The target was a pentatricopeptide repeat-containing protein from Sesamum, possibly just one domain of it: MRELGLMRDLLSYNHVLGLYASDGRYKDAVATFDEMLKSLIKPDDSTFKSLGIILLKCGVPKNAIEKLELIRKEDTERGLQAWTSTLSSVIDMDDDVTDDDV

The starting binder was a nanobody, numbered sequentially along its chain: QVQLVESGGGLVQAGGSLRLSCAASGSTSSILNMGWYRQAPGKQRDFLAVIIFDDLKIYADSVKGRFTISRDNAKNTAYLQMNSLKVEDTAVYYCAALLPSDSLPKYWGQGTQVTVSS

Backbone model:
Amino acid sequence: MRELGLMRDLLSYNHVLGLYASDGRYKDAVATFDEMLKSLIKPDDSTFKSLGIILLKCGVPKNAIEKLELIRKEDTERGLQAWTSTLSSVIDMDDDVTDDDV
Amino acid sequence: QVQLVESGGGLVQAGGSLRLSCAASGSTSSILNMGWYRQAPGKQRDFLAVIIFDDLKIYADSVKGRFTISRDNAKNTAYLQMNSLKVEDTAVYYCAALLPSDSLPKYWGQGTQVTVSS
């Protein structure tokens, strides 16, 4: 039986993230990354390369992305928070008209 | 949980400046970031700027150099200083907040109208 989240490992998540980034499916990419984190799959440099491409295409300057990566290299938890906050800020995951705070 | 109220919008001539405020209330001690967005009629909502933690500021290319985001953590308030305004900056401006306990959803304000006349 097929379900969302069939991906079980880092290579599969990175592959799907790369495809979503190249196809301009940024909401799907962020949802995939969130699933990866909730599944306790530890992201690697390839993961953040794909996320960086998404941010560039969404109009975030390269120097801001480099800063996000420097933060991650110094402090993994703080870097992850900065990356997820930036992605959430730039990519609209909400419905078209209403908040989602239920 | 968190309520956001924008203020500071209005009518301004091209070349002018406005400062928007977004005051957060409620369960605000854990707000991770505050950001600014705008939506012009018939268009999708655009990201403008976000301030994460105390001091990490990220701007969209379209407003870099003209807009400045800041926050006052004691007041749980974010600001957007908008300089060198252009007619194409006319939009409803929204603020948003993200708490660390929420994965992706944001809390949104009601919006404030900014109209730039030539």

Every structure and every change in binding described here was a computational prediction, not an experimental observation.

The first step, L104P, made predicted binding far weaker than that of the starting design, our initial reference. The binder's Leu104, in CDR3, had only grazed the target's Ser88, yet the proline variant had no reliable placement on the target. So light a contact hardly explained the loss. Proline restricts the backbone and lacks an amide hydrogen, so it may have distorted the loop.

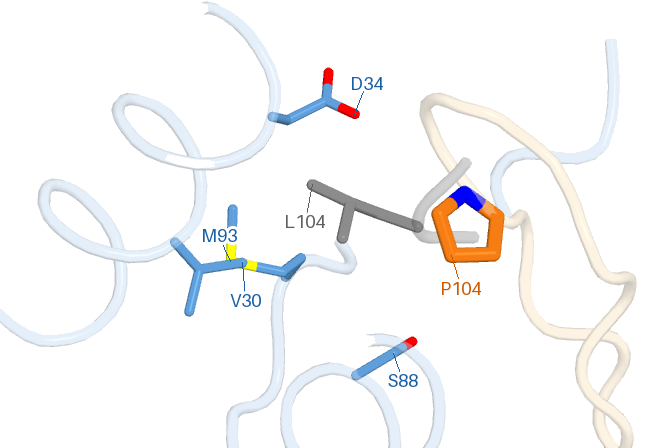
L104P laid onto the reference pose, with the old side chain in gray, the new one in orange, and the target's Val30, Asp34, Ser88 and Met93 in blue. Throughout, dashed lines are the polar contacts of just the one model drawn; the text counts only contacts that most of the models share.

With V50A, computed binding went down sharply. The binder's Val50, in CDR2, had rested against the target's Ser89, as had its framework residues Tyr37 and Phe47. The alanine variant did not settle into a clear position, perhaps because removing two methyl groups left a gap in that cluster.

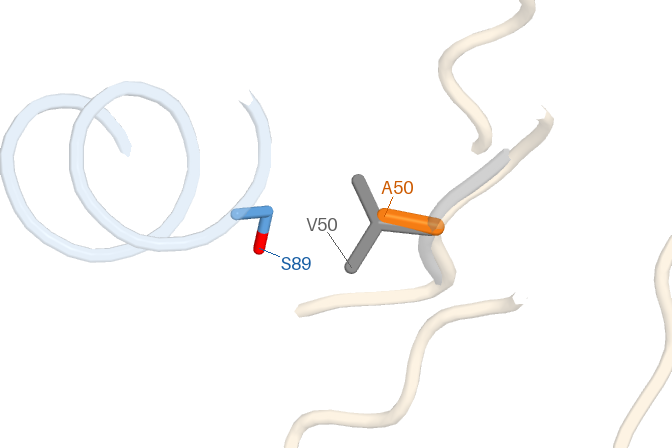
V50A superimposed on the reference pose, beside the target's Ser89.

L56A was predicted to bind much worse. Leu56, also in the binder's CDR2, had lain against the target's Lys67 and Ile71, and with alanine the complex became uncertain. The carbon stretch of a lysine and a nearby isoleucine make a greasy patch, which alanine was probably too short to cover.

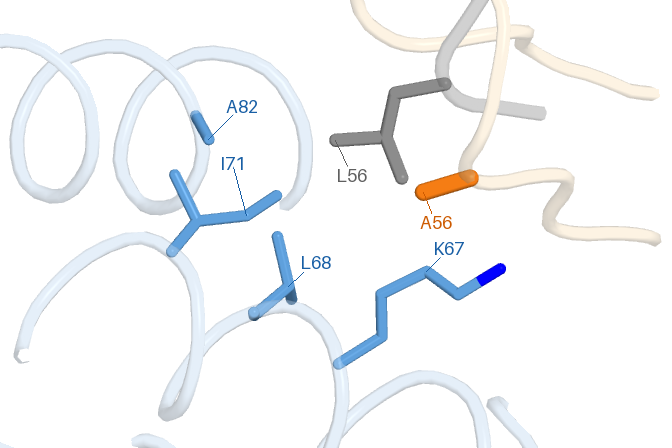
L56A with the target's Lys67, Leu68, Ile71 and Ala82.

The next swap, V50Y, left predicted binding far weaker. Where valine had fitted against the target's Ser89, tyrosine gave no dependable pose. Its hydroxyl could in principle hydrogen-bond to a serine, but the ring carrying it was probably too large for the space.

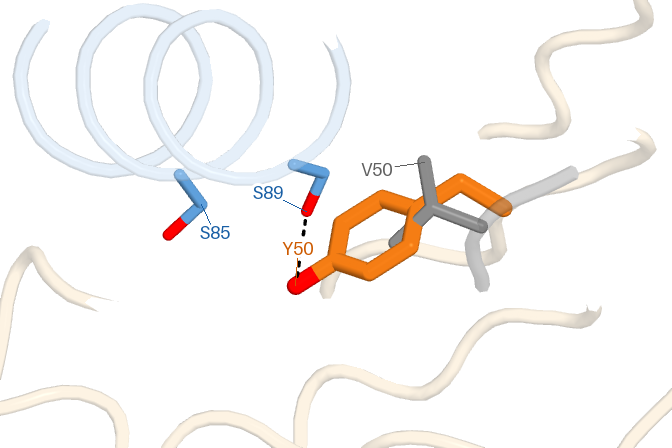
V50Y near the target's Ser85 and Ser89.

For V50H, computed binding fell steeply as well. Histidine put a smaller, polar ring in place of the valine that met the target's Ser89, and again no convincing arrangement emerged. Taken with alanine and tyrosine, this suggested a snug site suited to a compact, branched, nonpolar side chain.

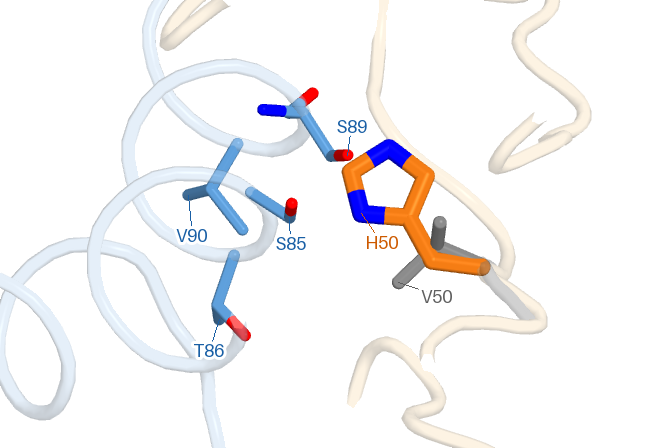
V50H laid onto the reference pose, with the target's Ser85, Thr86, Ser89 and Val90.

L56W made predicted binding much weaker. Tryptophan offered more nonpolar surface than the leucine that had touched the target's Lys67 and Ile71, but the variant could not be placed with confidence. Since alanine had also fared badly, the patch seemed to call for a medium-sized side chain. The starting design remained the reference.

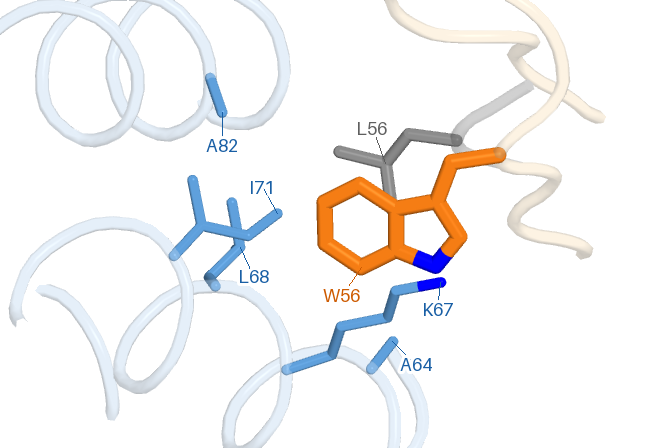
L56W among the target's Ala64, Lys67, Leu68, Ile71 and Ala82.

The pair L32R/F53Q was predicted to bind far worse. The binder's Leu32, in CDR1, had skimmed the target's Gln81 and Ser85, while Phe53, in CDR2, had lain across Arg78, Gln81 and Ala82. The variant had no well-defined pose. Losing the flat ring could have been costly, as could bringing a positive charge near the target's Arg78, but this step did not separate the swaps.

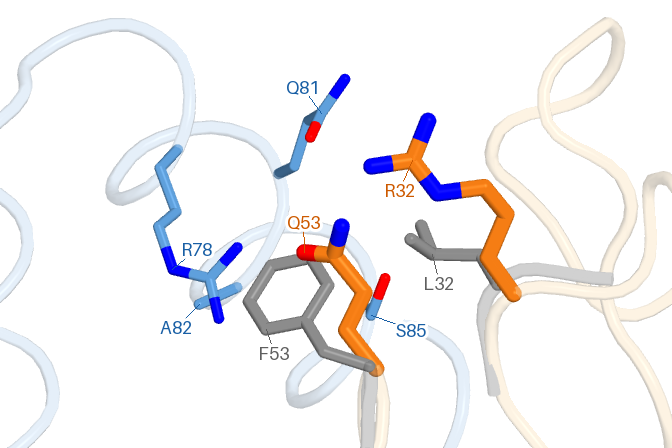
L32R/F53Q overlaid on the reference pose, with the target's Arg78, Gln81, Ala82 and Ser85.

With P105F, predicted binding was stronger, and this variant became the reference. Pro105, in the binder's CDR3, had made no consistent contact with the target, and phenylalanine only brushed its Asp94. Next door, however, the binder's Leu104 now leaned on the target's Asp34. The ring's own contact seemed too slight to explain the gain, so replacing the rigid proline may have let the loop settle differently.

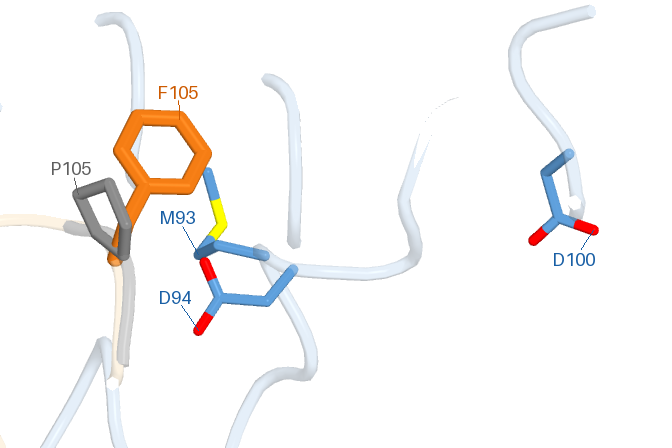
P105F with the target's Met93, Asp94 and Asp100.

I52L/I58L sent computed binding far down. In the binder's CDR2, Ile52 had pressed on the target's Ser85 and Thr86, whereas leucine scarcely reached Thr86. Ile58 had met Val60, Ala64 and Thr86, and leucine kept only Val60. The binder's Leu56 picked up Ala64, but its Asp61 stopped packing against Gly59. Leucine is the same size as isoleucine but branches farther from the backbone, so shape probably mattered at one or both positions.

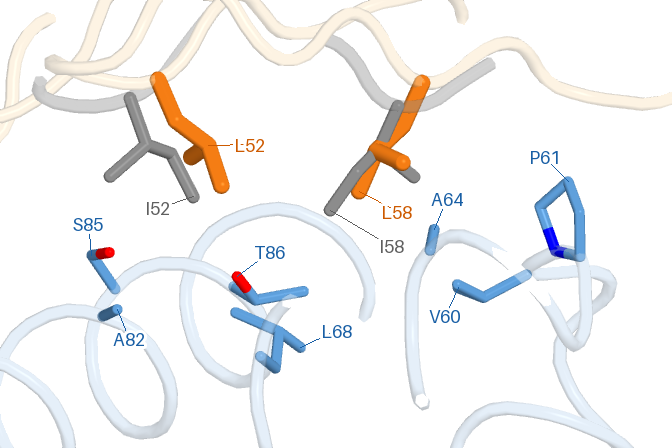
I52L/I58L with target residues including Val60, Ala64, Ser85 and Thr86.

S103T left predicted binding about the same, and the reference did not change. The binder's Ser103, in CDR3, had hydrogen-bonded to the target's Asp34. Threonine gave up that bond and nestled against Thr84, while keeping the backbone hydrogen bond to Ser88. The binder's Asp55 also formed a salt bridge with the target's Arg78. The gains and the loss apparently balanced out.

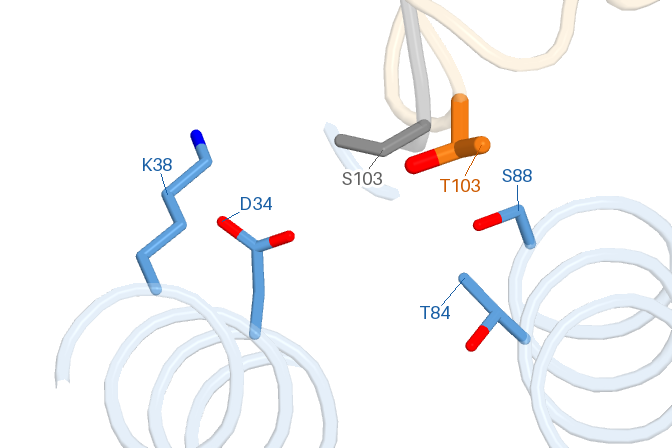
S103T with the target's Asp34, Lys38, Thr84 and Ser88.

L56I/L104N was predicted to bind better, and both swaps were carried into the new reference. At binder position 56, leucine had been touching the target's Lys67, while isoleucine met Ile71 and Arg78, still offering a medium-sized nonpolar group. At 104, leucine's packing against Asp34 and Met93 gave way to a hydrogen bond from asparagine to Ser88, a natural partner for an amide.

Elsewhere, the binder's Asp55 gained a salt bridge to the target's Arg78, and its Lys64 a hydrogen bond to Asn63, although Ile52 let go of Thr86 and Phe53 of Ala82. Neither swap was tried alone, so the credit belonged to the pair. The salt bridge was unlikely to be the whole explanation, since it had also appeared with S103T.

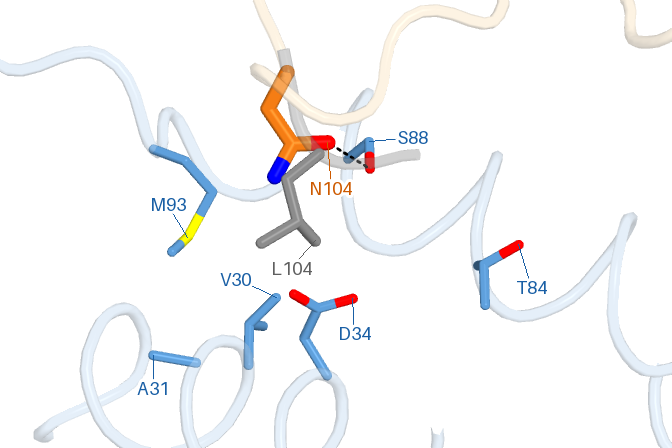
L104N with target residues including Asp34, Thr84, Ser88 and Met93.

With I58F/L98I, computed binding went down. The binder's Ile58 had sat against the target's Ala64, Leu68 and Thr86. Phenylalanine lost Leu68 but spread to Val60, Pro61 and Val90. In CDR3, Leu98 had just grazed Ser88, whereas isoleucine leaned on Ser85 and Ser88.

The whole binder shifted, however. Its Leu32 reached the target's Gln81, Phe53 regained Ala82, and Ser103 hydrogen-bonded to Thr84, but Phe47 and Val50 came off Ser89, and Ile52 off Ser85. Either swap could have caused the move, and the new contacts apparently did not make up for those lost along this helix.

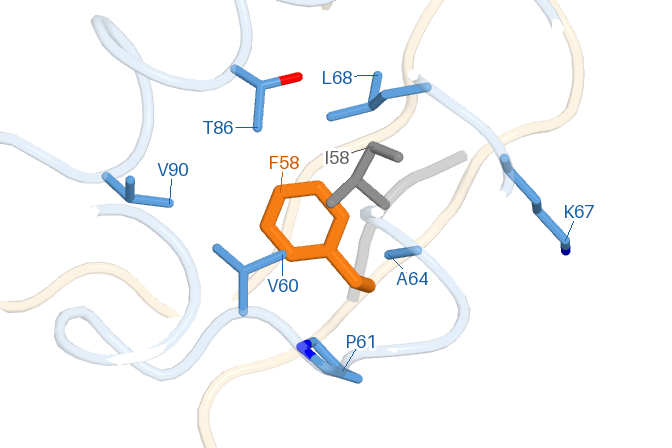
I58F with target residues including Val60, Pro61, Ala64, Thr86 and Val90.

Predicted binding was far weaker for N33L/F105W. In the reference, the binder's Asn33, in CDR1, only lightly touched the target's Ser85 and Ser89, and Phe105 had no lasting contact. With both enlarged, no trustworthy pose remained. Leucine may have crowded the serines, or tryptophan may have disturbed CDR3, and the contacts could not say which.

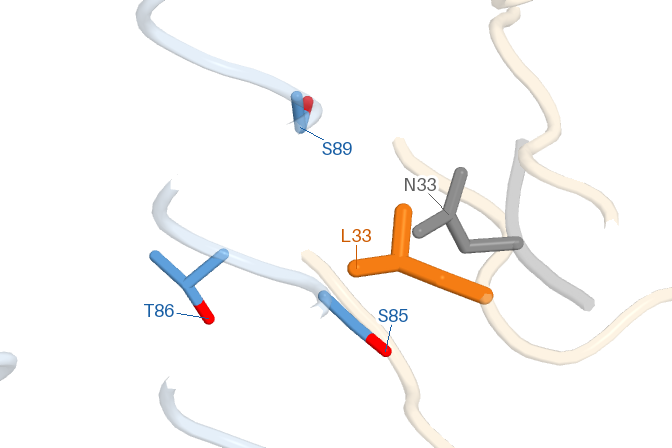
N33L beside the target's Ser85, Thr86 and Ser89.

F53I was predicted to bind worse. The binder's Phe53 had rested on the target's Gln81, while isoleucine met Ile71 and Ala82. The salt bridge to the target's Arg78 passed from Asp55 to Asp54, the binder's Asn33 hydrogen-bonded to the backbone of Ser85, and Leu98 reached Ser88. But Phe47 lost Ser89 and Ile52 lost Ser85, as in the previous shifted pose. A flat ring on Gln81 may have helped keep the binder seated, which would also fit the result with L32R/F53Q.

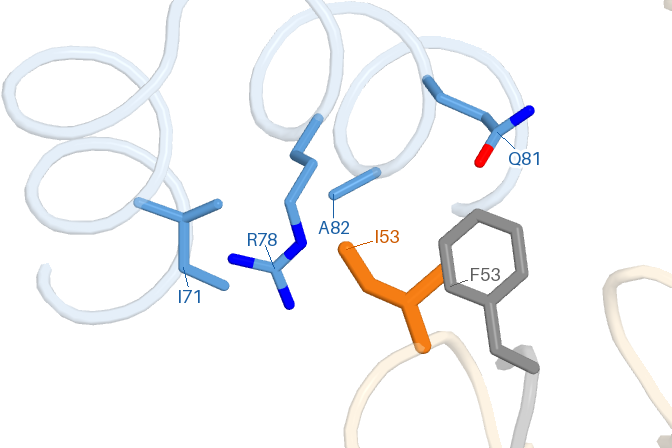
F53I with the target's Ile71, Arg78, Gln81 and Ala82.

The swap I58V weakened predicted binding. Valine, one carbon shorter than the binder's Ile58, kept the target's Thr86 and picked up Val60, but no longer reached Ala64 or Leu68. A new contact between the binder's Leu32 and the target's Ser85 did not compensate. Leucine and phenylalanine here had likewise missed Leu68, so isoleucine's length and branching together seemed the best fit for this largely nonpolar hollow.

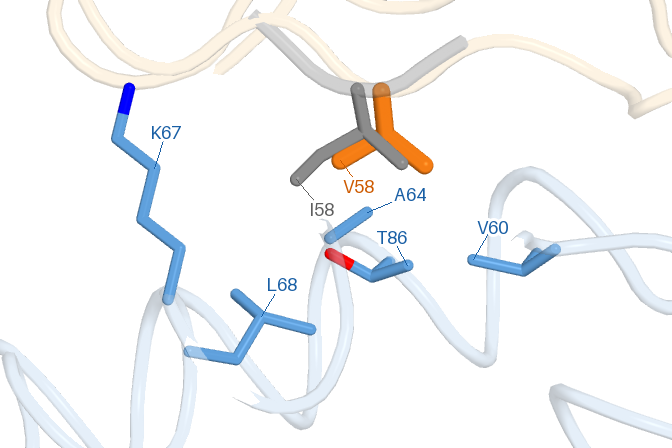
I58V with the target's Val60, Ala64, Lys67, Leu68 and Thr86.

With N33A, computed binding went up, and the variant became the reference. The binder's Asn33 had hydrogen-bonded to the target's Ser85 in the starting design, but by now it merely brushed Ser85 and Ser89. Alanine kept only a faint touch on Ser85.

The larger changes were in CDR3, where Leu98 settled onto the target's Ser85 and Phe105 onto Ser88 and Ser89, while Lys106 lost its hydrogen bond to the backbone of Ser88. Trimming an underused polar side chain probably made room for the loop to close in. That reading was consistent with the poor showing of the pair that had put leucine here.

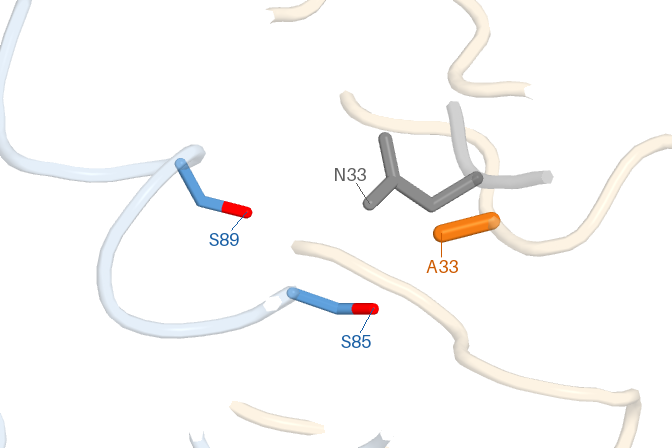
N33A beside the target's Ser85 and Ser89.

L98V was predicted to bind worse, so the reference stood. The binder's Leu98 had been lying against the target's Ser85, and the shorter valine only skimmed Ser85, Ser88 and Ser89. The pose moved, with Phe105 leaving Ser88 and meeting the target's Val97. Lys106 recovered its bond to Ser88, but the binder's Lys57 lost a backbone hydrogen bond to Lys67, and its Lys64 came away from Pro61. Both variants with a side chain branching close to the backbone at 98 had shifted, suggesting that leucine's shape helped hold the binder in place.

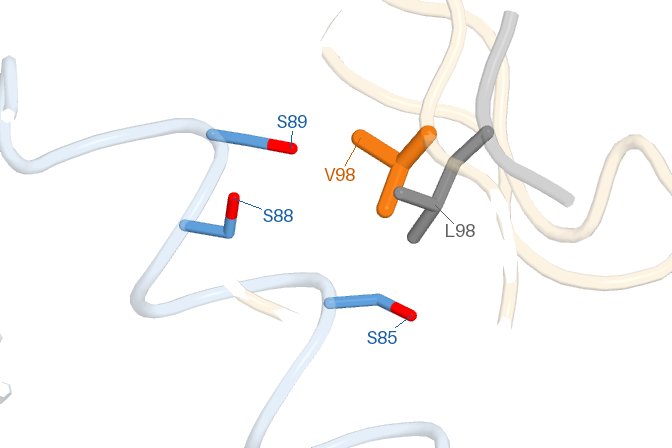
L98V with the target's Ser85, Ser88 and Ser89.

The best design overall therefore carried N33A/L56I/L104N/P105F. It had a confidently modelled interface and was predicted to bind far better than the start. Its sequence was: QVQLVESGGGLVQAGGSLRLSCAASGSTSSILAMGWYRQAPGKQRDFLAVIIFDDIKIYADSVKGRFTISRDNAKNTAYLQMNSLKVEDTAVYYCAALLPSDSNFKYWGQGTQVTVSS

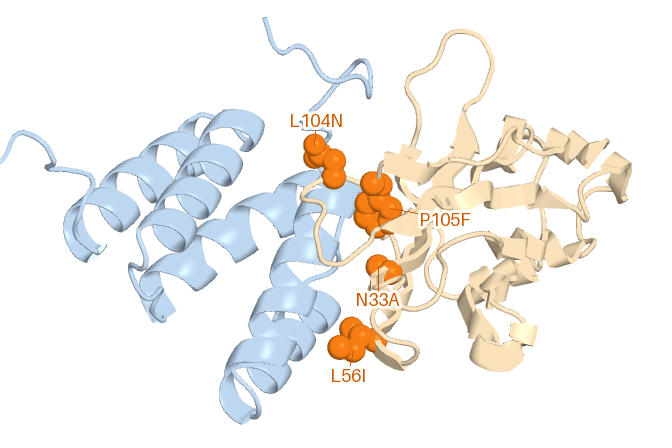
The whole final complex, with the target in pale blue, the binder in pale orange, and the side chains that differ from the start as orange spheres.

What the predictions favored on this target was, above all, a close fit along the helical stretch from Ala82 to Val90. On the binder, that meant aromatic Tyr37 and Phe47 and a compact Val50 around the target's Ser89, with Tyr37 also hydrogen-bonding to its backbone. Ile52 and Leu98 covered Ser85, a small side chain at 33 seemed to leave room for CDR3, and Phe105 lay on Ser88 and Ser89.

Alongside, the predictions preferred isoleucine at binder position 58 against the target's Val60, Ala64, Leu68 and Thr86, a medium-sized aliphatic residue at 56 against Ile71, and a flat ring at 53 against Arg78 and Gln81. Polar contacts completed the modelled interface, including salt bridges from the binder's Arg45 to Asp92 and Asp55 to Arg78, and backbone hydrogen bonds from its Lys57 to Lys67, Asp61 to Gly59, and Ser103 to Ser88. Position 103 accepted serine or threonine, and asparagine at 104 was favored in combination with Ile56.

The predictions argued against proline at binder positions 104 and 105, alanine or a ring at 50 and 56, isoleucine at 53, and valine at 58 or 98. Extra bulk at 33 or beyond phenylalanine at 105 was suspect, though tested only as a pair. More generally, they disfavored swaps that won new contacts while loosening the binder's hold on the target's Ser85 and Ser89.